Antibody swaps against a bacterial HEPN domain-containing protein

Target sequence: MSGRIDPSWLVFDSVENAEHDRCVDCFSRPDGSLGFEEFRRDVEDGGAWTPVQHYSGLSYKTKDEALLAARKAVVWLAEALERRTR

Starting antibody Fv, with each chain numbered sequentially: VH: QVQLVESGGGVVRPGRSLRLSCAASGFTFDDYKDNWVRQAPGKGLEWVAYISLSGLMKYYRDSVKGRFTISRDDSKNTLYLQMNSLRTEDTAVYYCARALLLDTLLLLILLVMGVWGLGTTVTVSS VL: DIVMTQSPLSLSVTPGEPASISCRSSQSVVNKDGINFLDWYLQKPGHSPQLLIYLASNRYSGVPDRFSGSGSGTEYTLKISRVEAEDVGVYYCMQWKYDPYTFGQGTKLEIK

Modelled complex:
């Protein structure tokens, strides 16, 4: 997935960590389900984003459920969101 | 029923070290930002440091950077402050304070210091 | 660092009368969504601090409704509608929009 995620999915939020070498995309699918995926990039790989895990195989009913699951799965996400809010 | 209890304070000479501990109990949530706040005798409150929700980010007031290290051991429910190269101006009661998550709606993570310990006294004198 | 300036630094109040404490920040502590990162604490004599008001205007759990907060940007006010003997202590404002978190110098409230 060199473009990150399935092109039919609609990203509604995207968050990078402080080092800018990780990000999380939160998205909705055409069927209305919600999901997220964590990506990493490495300067040795030319900076292309690649999935960390297959989190996008999971499905959630609401944006809140997807975000809660993402915060529990991705250790840096809660603090990135807190910093963004401030 | 939630509780924070500090320990490890004492009287030491300048240049020495102390390690403060803050034991947490009764908490049912795991989203915290933990703080050290100090108060010199007869003075106001001064924020010292915090450790982020994940434990990955640590922030310090300028006057303690490079001398103090905040850390957290989640398996022991304990917050630490390692204080090296102590100075007389570090003399204070040290409080730990736990900031708890207020609002989990969508994008907002807001944490306020609603729970405080009783404090532990550090005296640095020549 | 953001400087928080409280006024007055000392306040003597007859029981049952109102009290008002102001807090001014050297820079705005409001975010783009209008959230004011300003909290109020009370330290009763011989006790650790306790949270009273968070985000300028929200009473923390267990805080009596005679306490209220207001303000935005750089100017904030804590009001006590009817001071009681248990309200004695030192009141602090604190901003947490920016690191480091900074407190005001405190306002000592006493009963006449």

All structures and binding outcomes here are computed predictions, not measurements.

Trial 1. Problem: The swaps are heavy-chain L53Y and L107I and light-chain D99W. In the starting design, our first template, L53 grazes target A78 and E79, L107 rests on target D13, and D99 forms salt bridges with target R83 and R86. What do they do to predicted affinity? Solution: They reduce it sharply, and the template stays. No reliable pose emerges, but losing the acid that pairs with two arginines is a plausible cause.

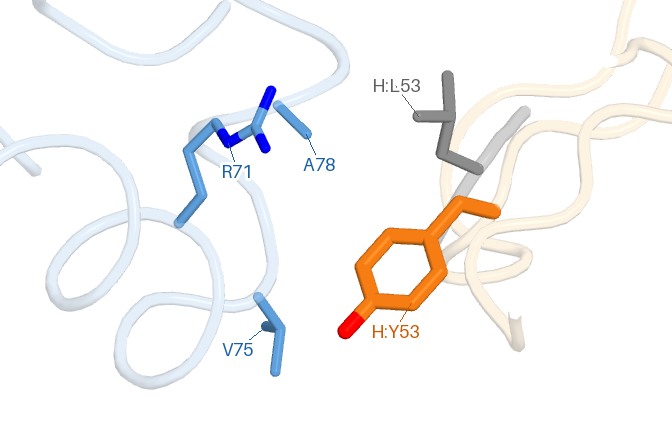
Heavy-chain L53Y is overlaid on the earlier pose near target R71, V75 and A78, with the old side chain gray, the new orange and target residues blue. Here and below, any dashes link polar atoms that lie close in one sampled model; a bond that most other predictions lack is treated as absent in the text.

Trial 2. Problem: Take heavy-chain D31E, S54K and I109L. D31 pairs with target R71, S54 hydrogen-bonds to target E79, and I109 sits against target R71, A78, L81 and E82. Is this variant predicted to bind less or more avidly than the template? Solution: More avidly, and it becomes the template. E31 and L109 keep the old contacts, while K54 lies along target V75 and E79 and retains the backbone bond. Heavy-chain G55 and L56 add backbone bonds to target E79. A closer fit of this loop, CDR-H2, may explain the gain, though no swap is tested alone.

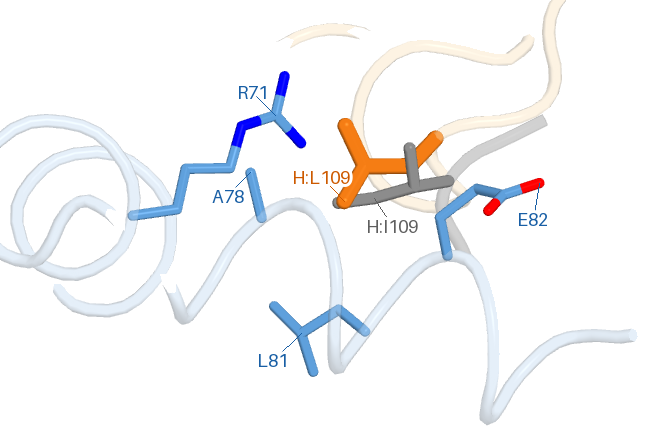
Heavy-chain I109L is shown with target R71, A78, L81 and E82.

Trial 3. Problem: Heavy-chain E31L comes with light-chain F37H and D99L. E31 pairs with target R71, F37 leans on target T85 and R86, and D99 pairs with target R83 and R86. Is predicted binding weaker or stronger? Solution: Far weaker, so the swaps are dropped. There is no dependable pose to inspect, but leucine cannot replace either acid's salt bridges, which may be the cost.

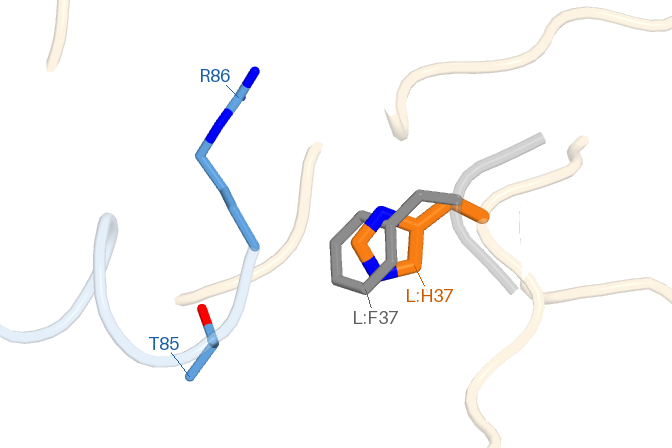
Light-chain F37H is shown with target T85 and R86.

Trial 4. Problem: Consider heavy-chain K54T, L56I and D103L. K54 and L56 both touch target V75 and make backbone bonds to target E79, and L56 also reaches target W76. D103 has no lasting contact. What is the likely effect? Solution: A predicted loss in binding, so the template stands. T54 still bonds to target E79, but I56 loses steady contact, and the backbone bonds from heavy-chain G55 and M57 to that glutamate disappear. Side chains that branch near the backbone may suit this loop poorly.

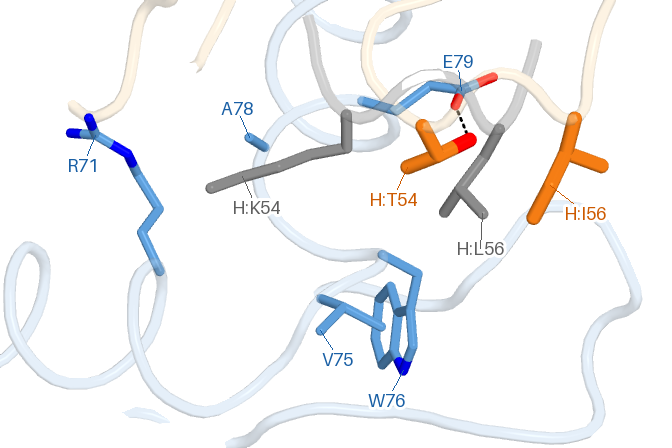
Heavy-chain K54T and L56I appear with target R71, V75, W76, A78 and E79.

Trial 5. Problem: The swaps are heavy-chain K54I, Y59Q and L107K. K54 touches target V75 and E79, Y59 lies against target R83, and L107 now meets target D64 and L68. Would they be worth keeping? Solution: No, predicted binding declines. K107 gains a salt bridge to target D64, but I54 keeps only target V75, and Q59 scarcely reaches target R83. Heavy-chain G55 and L56 also lose their bonds to target E79, and these losses seem to outweigh the new charge pair.

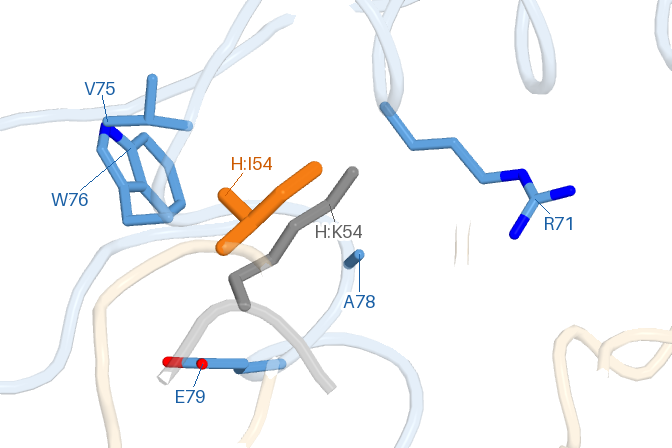
Heavy-chain K54I appears with target R71, V75, W76, A78 and E79.

Trial 6. Problem: Light-chain W96S replaces a tryptophan that presses against target R86 and makes a backbone bond to it. What does this do to predicted affinity? Solution: It leaves it about the same, and the template is unchanged. S96 keeps the backbone bond, suggesting that the ring is dispensable here. Elsewhere, the heavy chain gains some contacts and loses others.

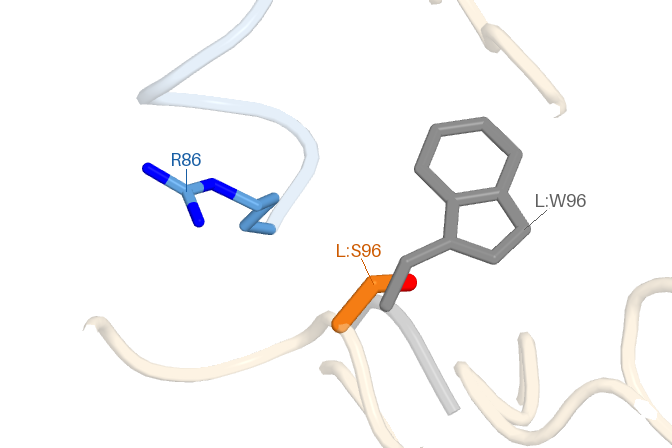
Light-chain W96S is shown beside target R86.

Trial 7. Problem: Heavy-chain Y59G removes the ring lying against target R83. Should we expect this variant to bind less or more avidly than the template? Solution: Less avidly, by prediction, so Y59 stays. G59 makes no lasting contact, and light-chain D99 loses its salt bridge to target R83. The ring probably helps hold that arginine in place for its partner.

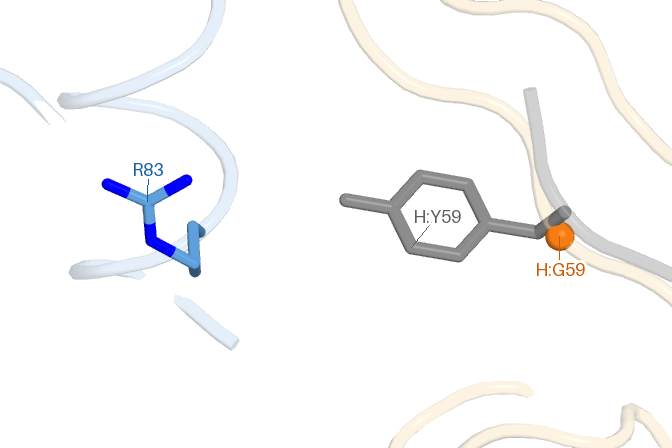
Heavy-chain Y59G is shown beside target R83.

Trial 8. Problem: Heavy-chain K54P replaces the lysine that touches target V75 and bonds through its backbone to target E79. Weaker or stronger? Solution: Predicted binding is weaker, and K54 stays. P54 only brushes target R71, V75 and A78, and heavy-chain G55 also loses its bond to target E79. Proline has no backbone NH to donate and restricts the loop's shape, which likely explains the loss.

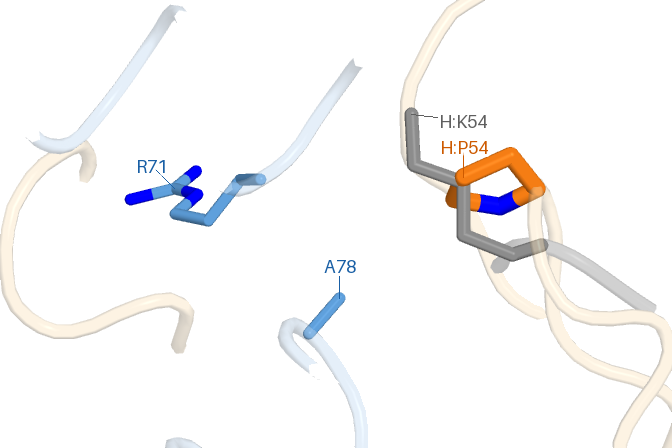
Heavy-chain K54P appears near target R71 and A78, with the old binder overlaid on the new pose.

Trial 9. Problem: Heavy-chain L56G joins light-chain W96D and D99E. L56 covers target V75, W76 and E79, W96 contacts target R86, and D99 pairs with target R83 and R86. What is the likely effect? Solution: A large predicted loss in binding, so none is kept. G56 and D96 retain only backbone bonds, and E99 has no steady partner. The pose shifts, and heavy-chain K33 parts from target E82. Keeping the charge at light-chain position 99 does not preserve its salt bridges here, though the other swaps may share the blame.

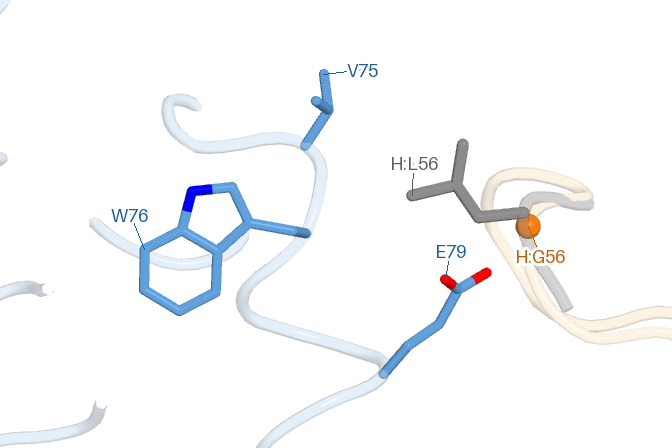
Heavy-chain L56G is shown with target V75, W76 and E79.

Trial 10. Problem: Heavy-chain S52R and K54Y come with light-chain N31Y. S52 and K54 hydrogen-bond to target E79, and N31 bonds to the backbone of target T85. Would these swaps be worth adopting? Solution: No, predicted binding declines steeply. No trustworthy pose is found, so crowding by the bulkier side chains is only a guess at the cause.

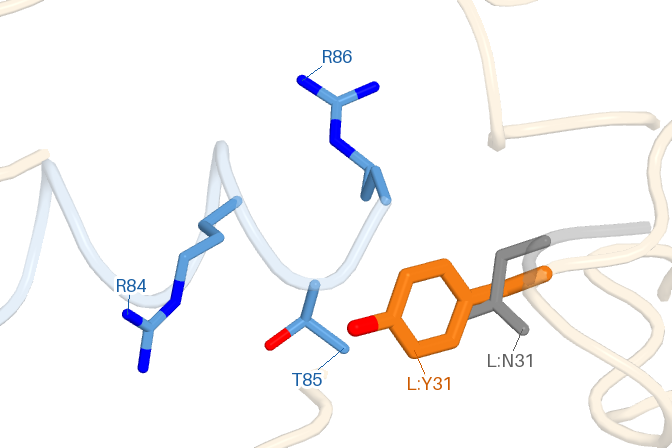
Light-chain N31Y is overlaid on the earlier pose near target R84, T85 and R86.

Trial 11. Problem: Take heavy-chain Y59I and L107D. Y59 rests on target R83, and L107 on target D64 and L68. What happens to predicted affinity? Solution: It falls, and the template holds. Neither new residue keeps steady contact, and the binder shifts. Losing the ring may hurt as in trial 7, and target D64 may repel the new aspartate.

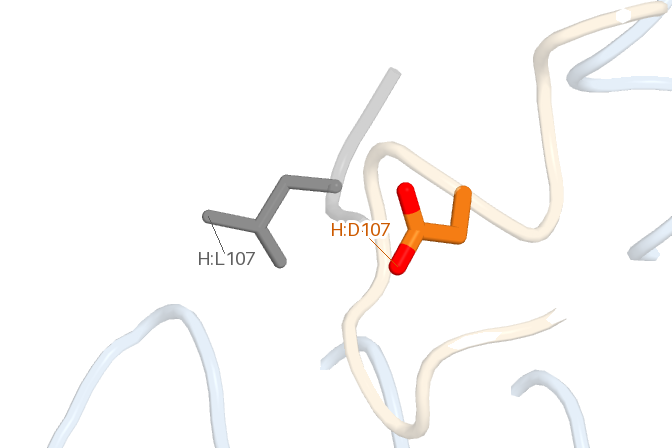
Heavy-chain L107D is shown with the old binder overlaid on the new pose and no target residue near enough to draw.

Trial 12. Problem: The swaps are heavy-chain S52N and M57E. S52 touches and hydrogen-bonds to target E79, and M57 makes a backbone bond to it. Is the variant predicted to bind less or more avidly than the template? Solution: More avidly, and both swaps enter the template. N52 still touches target E79 and now bonds to target E82. E57 keeps the backbone bond and adds a salt bridge to target R83. Together, these links appear to outweigh placing an acid near target E79 and E82.

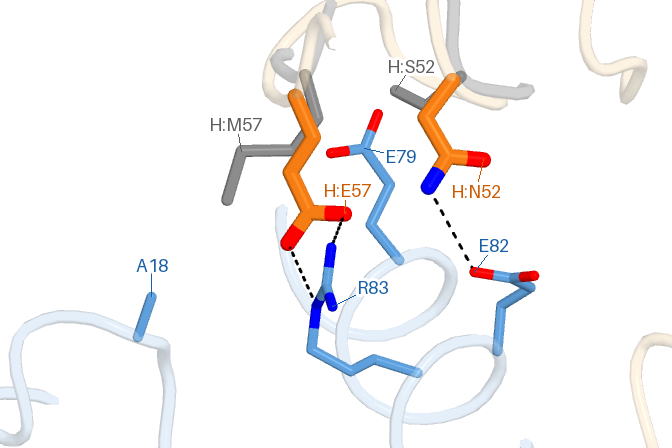
Heavy-chain M57E and S52N appear with target A18, E79, E82 and R83.

Trial 13. Problem: Heavy-chain F29V and L56K come with light-chain Y101I. F29 has no steady target contact, L56 touches target W76 and E79, and Y101 grazes target R86. Is the predicted binding weaker or stronger? Solution: Much weaker, and the template stays. V29 and I101 make no lasting contact, and K56 touches only target V75. Heavy-chain N52 and K54 lose their bonds to target E82 and E79, respectively. Losing the leucine may unseat CDR-H2, though the two aromatic residues could also be supporting the antibody's loops.

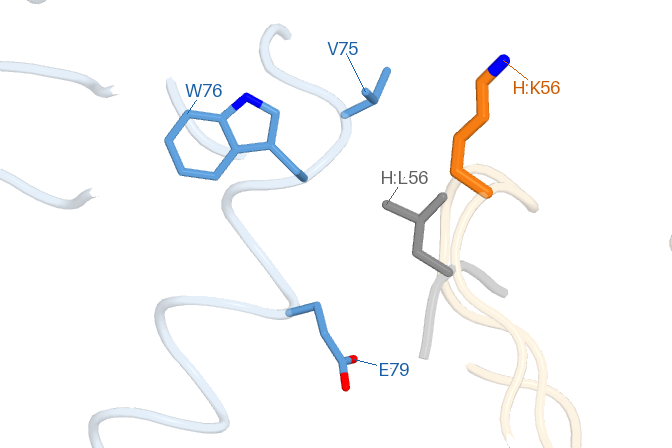
Heavy-chain L56K is shown with target V75, W76 and E79.

Trial 14. Problem: Light-chain W96S is tried on the current template, where W96 still lies against target R86 and makes a backbone bond to it. What is the likely effect? Solution: A predicted gain in binding, and the swap is carried forward. S96 hardly touches target R86, but heavy-chain L106 and L111 gain contact with target D64 and E82, respectively, and heavy-chain L109 adds a backbone bond to target T85. Removing the ring may let CDR-H3 settle closer. The same swap makes little difference in trial 6, so its benefit seems to depend on the trial 12 swaps.

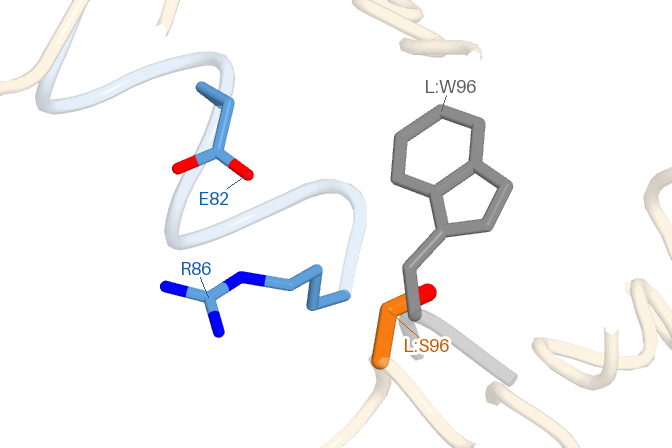
Light-chain W96S appears with target E82 and R86.

Trial 15. Problem: Light-chain N31Q lengthens the side chain that hydrogen-bonds to the backbone of target T85. Would it be worth keeping? Solution: No, predicted binding drops greatly. Q31 touches target T85 without the bond, the pose moves, and heavy-chain Y50 loses its bond to target R83. The site probably needs asparagine's shorter reach.

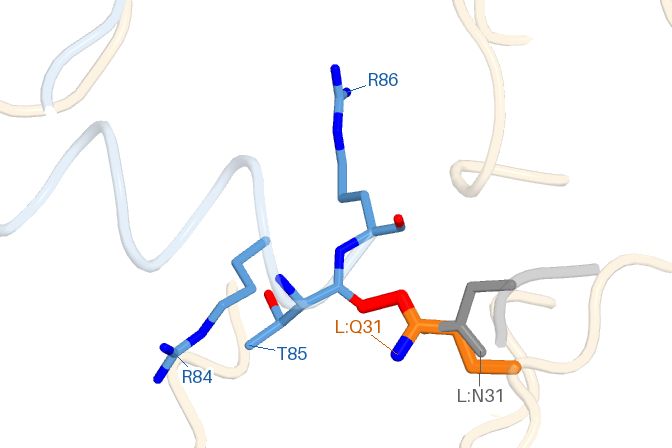
Light-chain N31Q is shown with target R84, T85 and R86.

The best design comes from trial 14 and carries heavy-chain D31E, S52N, S54K, M57E and I109L with light-chain W96S. It is predicted to bind far better than the start, with moderate confidence in the modeled interface.

Final sequence: VH: QVQLVESGGGVVRPGRSLRLSCAASGFTFDEYKDNWVRQAPGKGLEWVAYINLKGLEKYYRDSVKGRFTISRDDSKNTLYLQMNSLRTEDTAVYYCARALLLDTLLLLLLLVMGVWGLGTTVTVSS VL: DIVMTQSPLSLSVTPGEPASISCRSSQSVVNKDGINFLDWYLQKPGHSPQLLIYLASNRYSGVPDRFSGSGSGTEYTLKISRVEAEDVGVYYCMQSKYDPYTFGQGTKLEIK

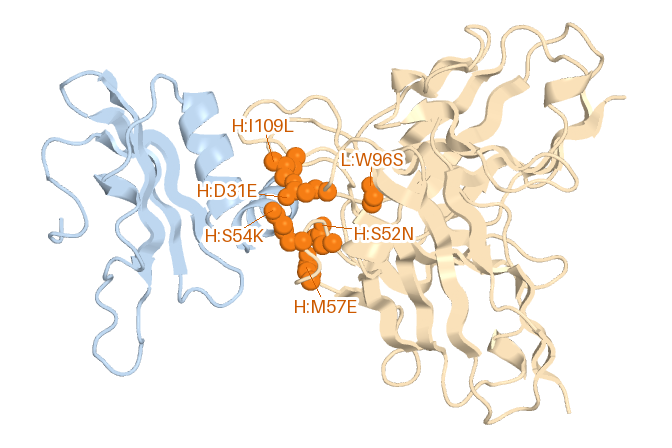
The whole final complex shows the target in pale blue, the binder in pale orange and side chains changed from the start as orange spheres.

The predictions favor a CDR-H2 loop whose backbone, at heavy-chain positions 54 to 57, hydrogen-bonds to target E79, with K54 and L56 covering target V75. They also favor complementary charges: heavy-chain E31 for target R71, heavy-chain K33 for target E82, heavy-chain E57 for target R83, and light-chain D99 for target R83 and R86. Heavy-chain Y59 supplies a ring against target R83, and heavy-chain leucines 106 to 111 provide a nonpolar surface, mostly against the target's helices. Short amides suit heavy-chain position 52 and light-chain position 31, and in this setting a small serine suits light-chain position 96.

Single swaps argue against proline at heavy-chain position 54, glycine at heavy-chain position 59 and glutamine at light-chain position 31. Replacing heavy-chain L56 or L107, or light-chain D99, also goes with weaker predicted binding every time, although those swaps are only tested alongside others.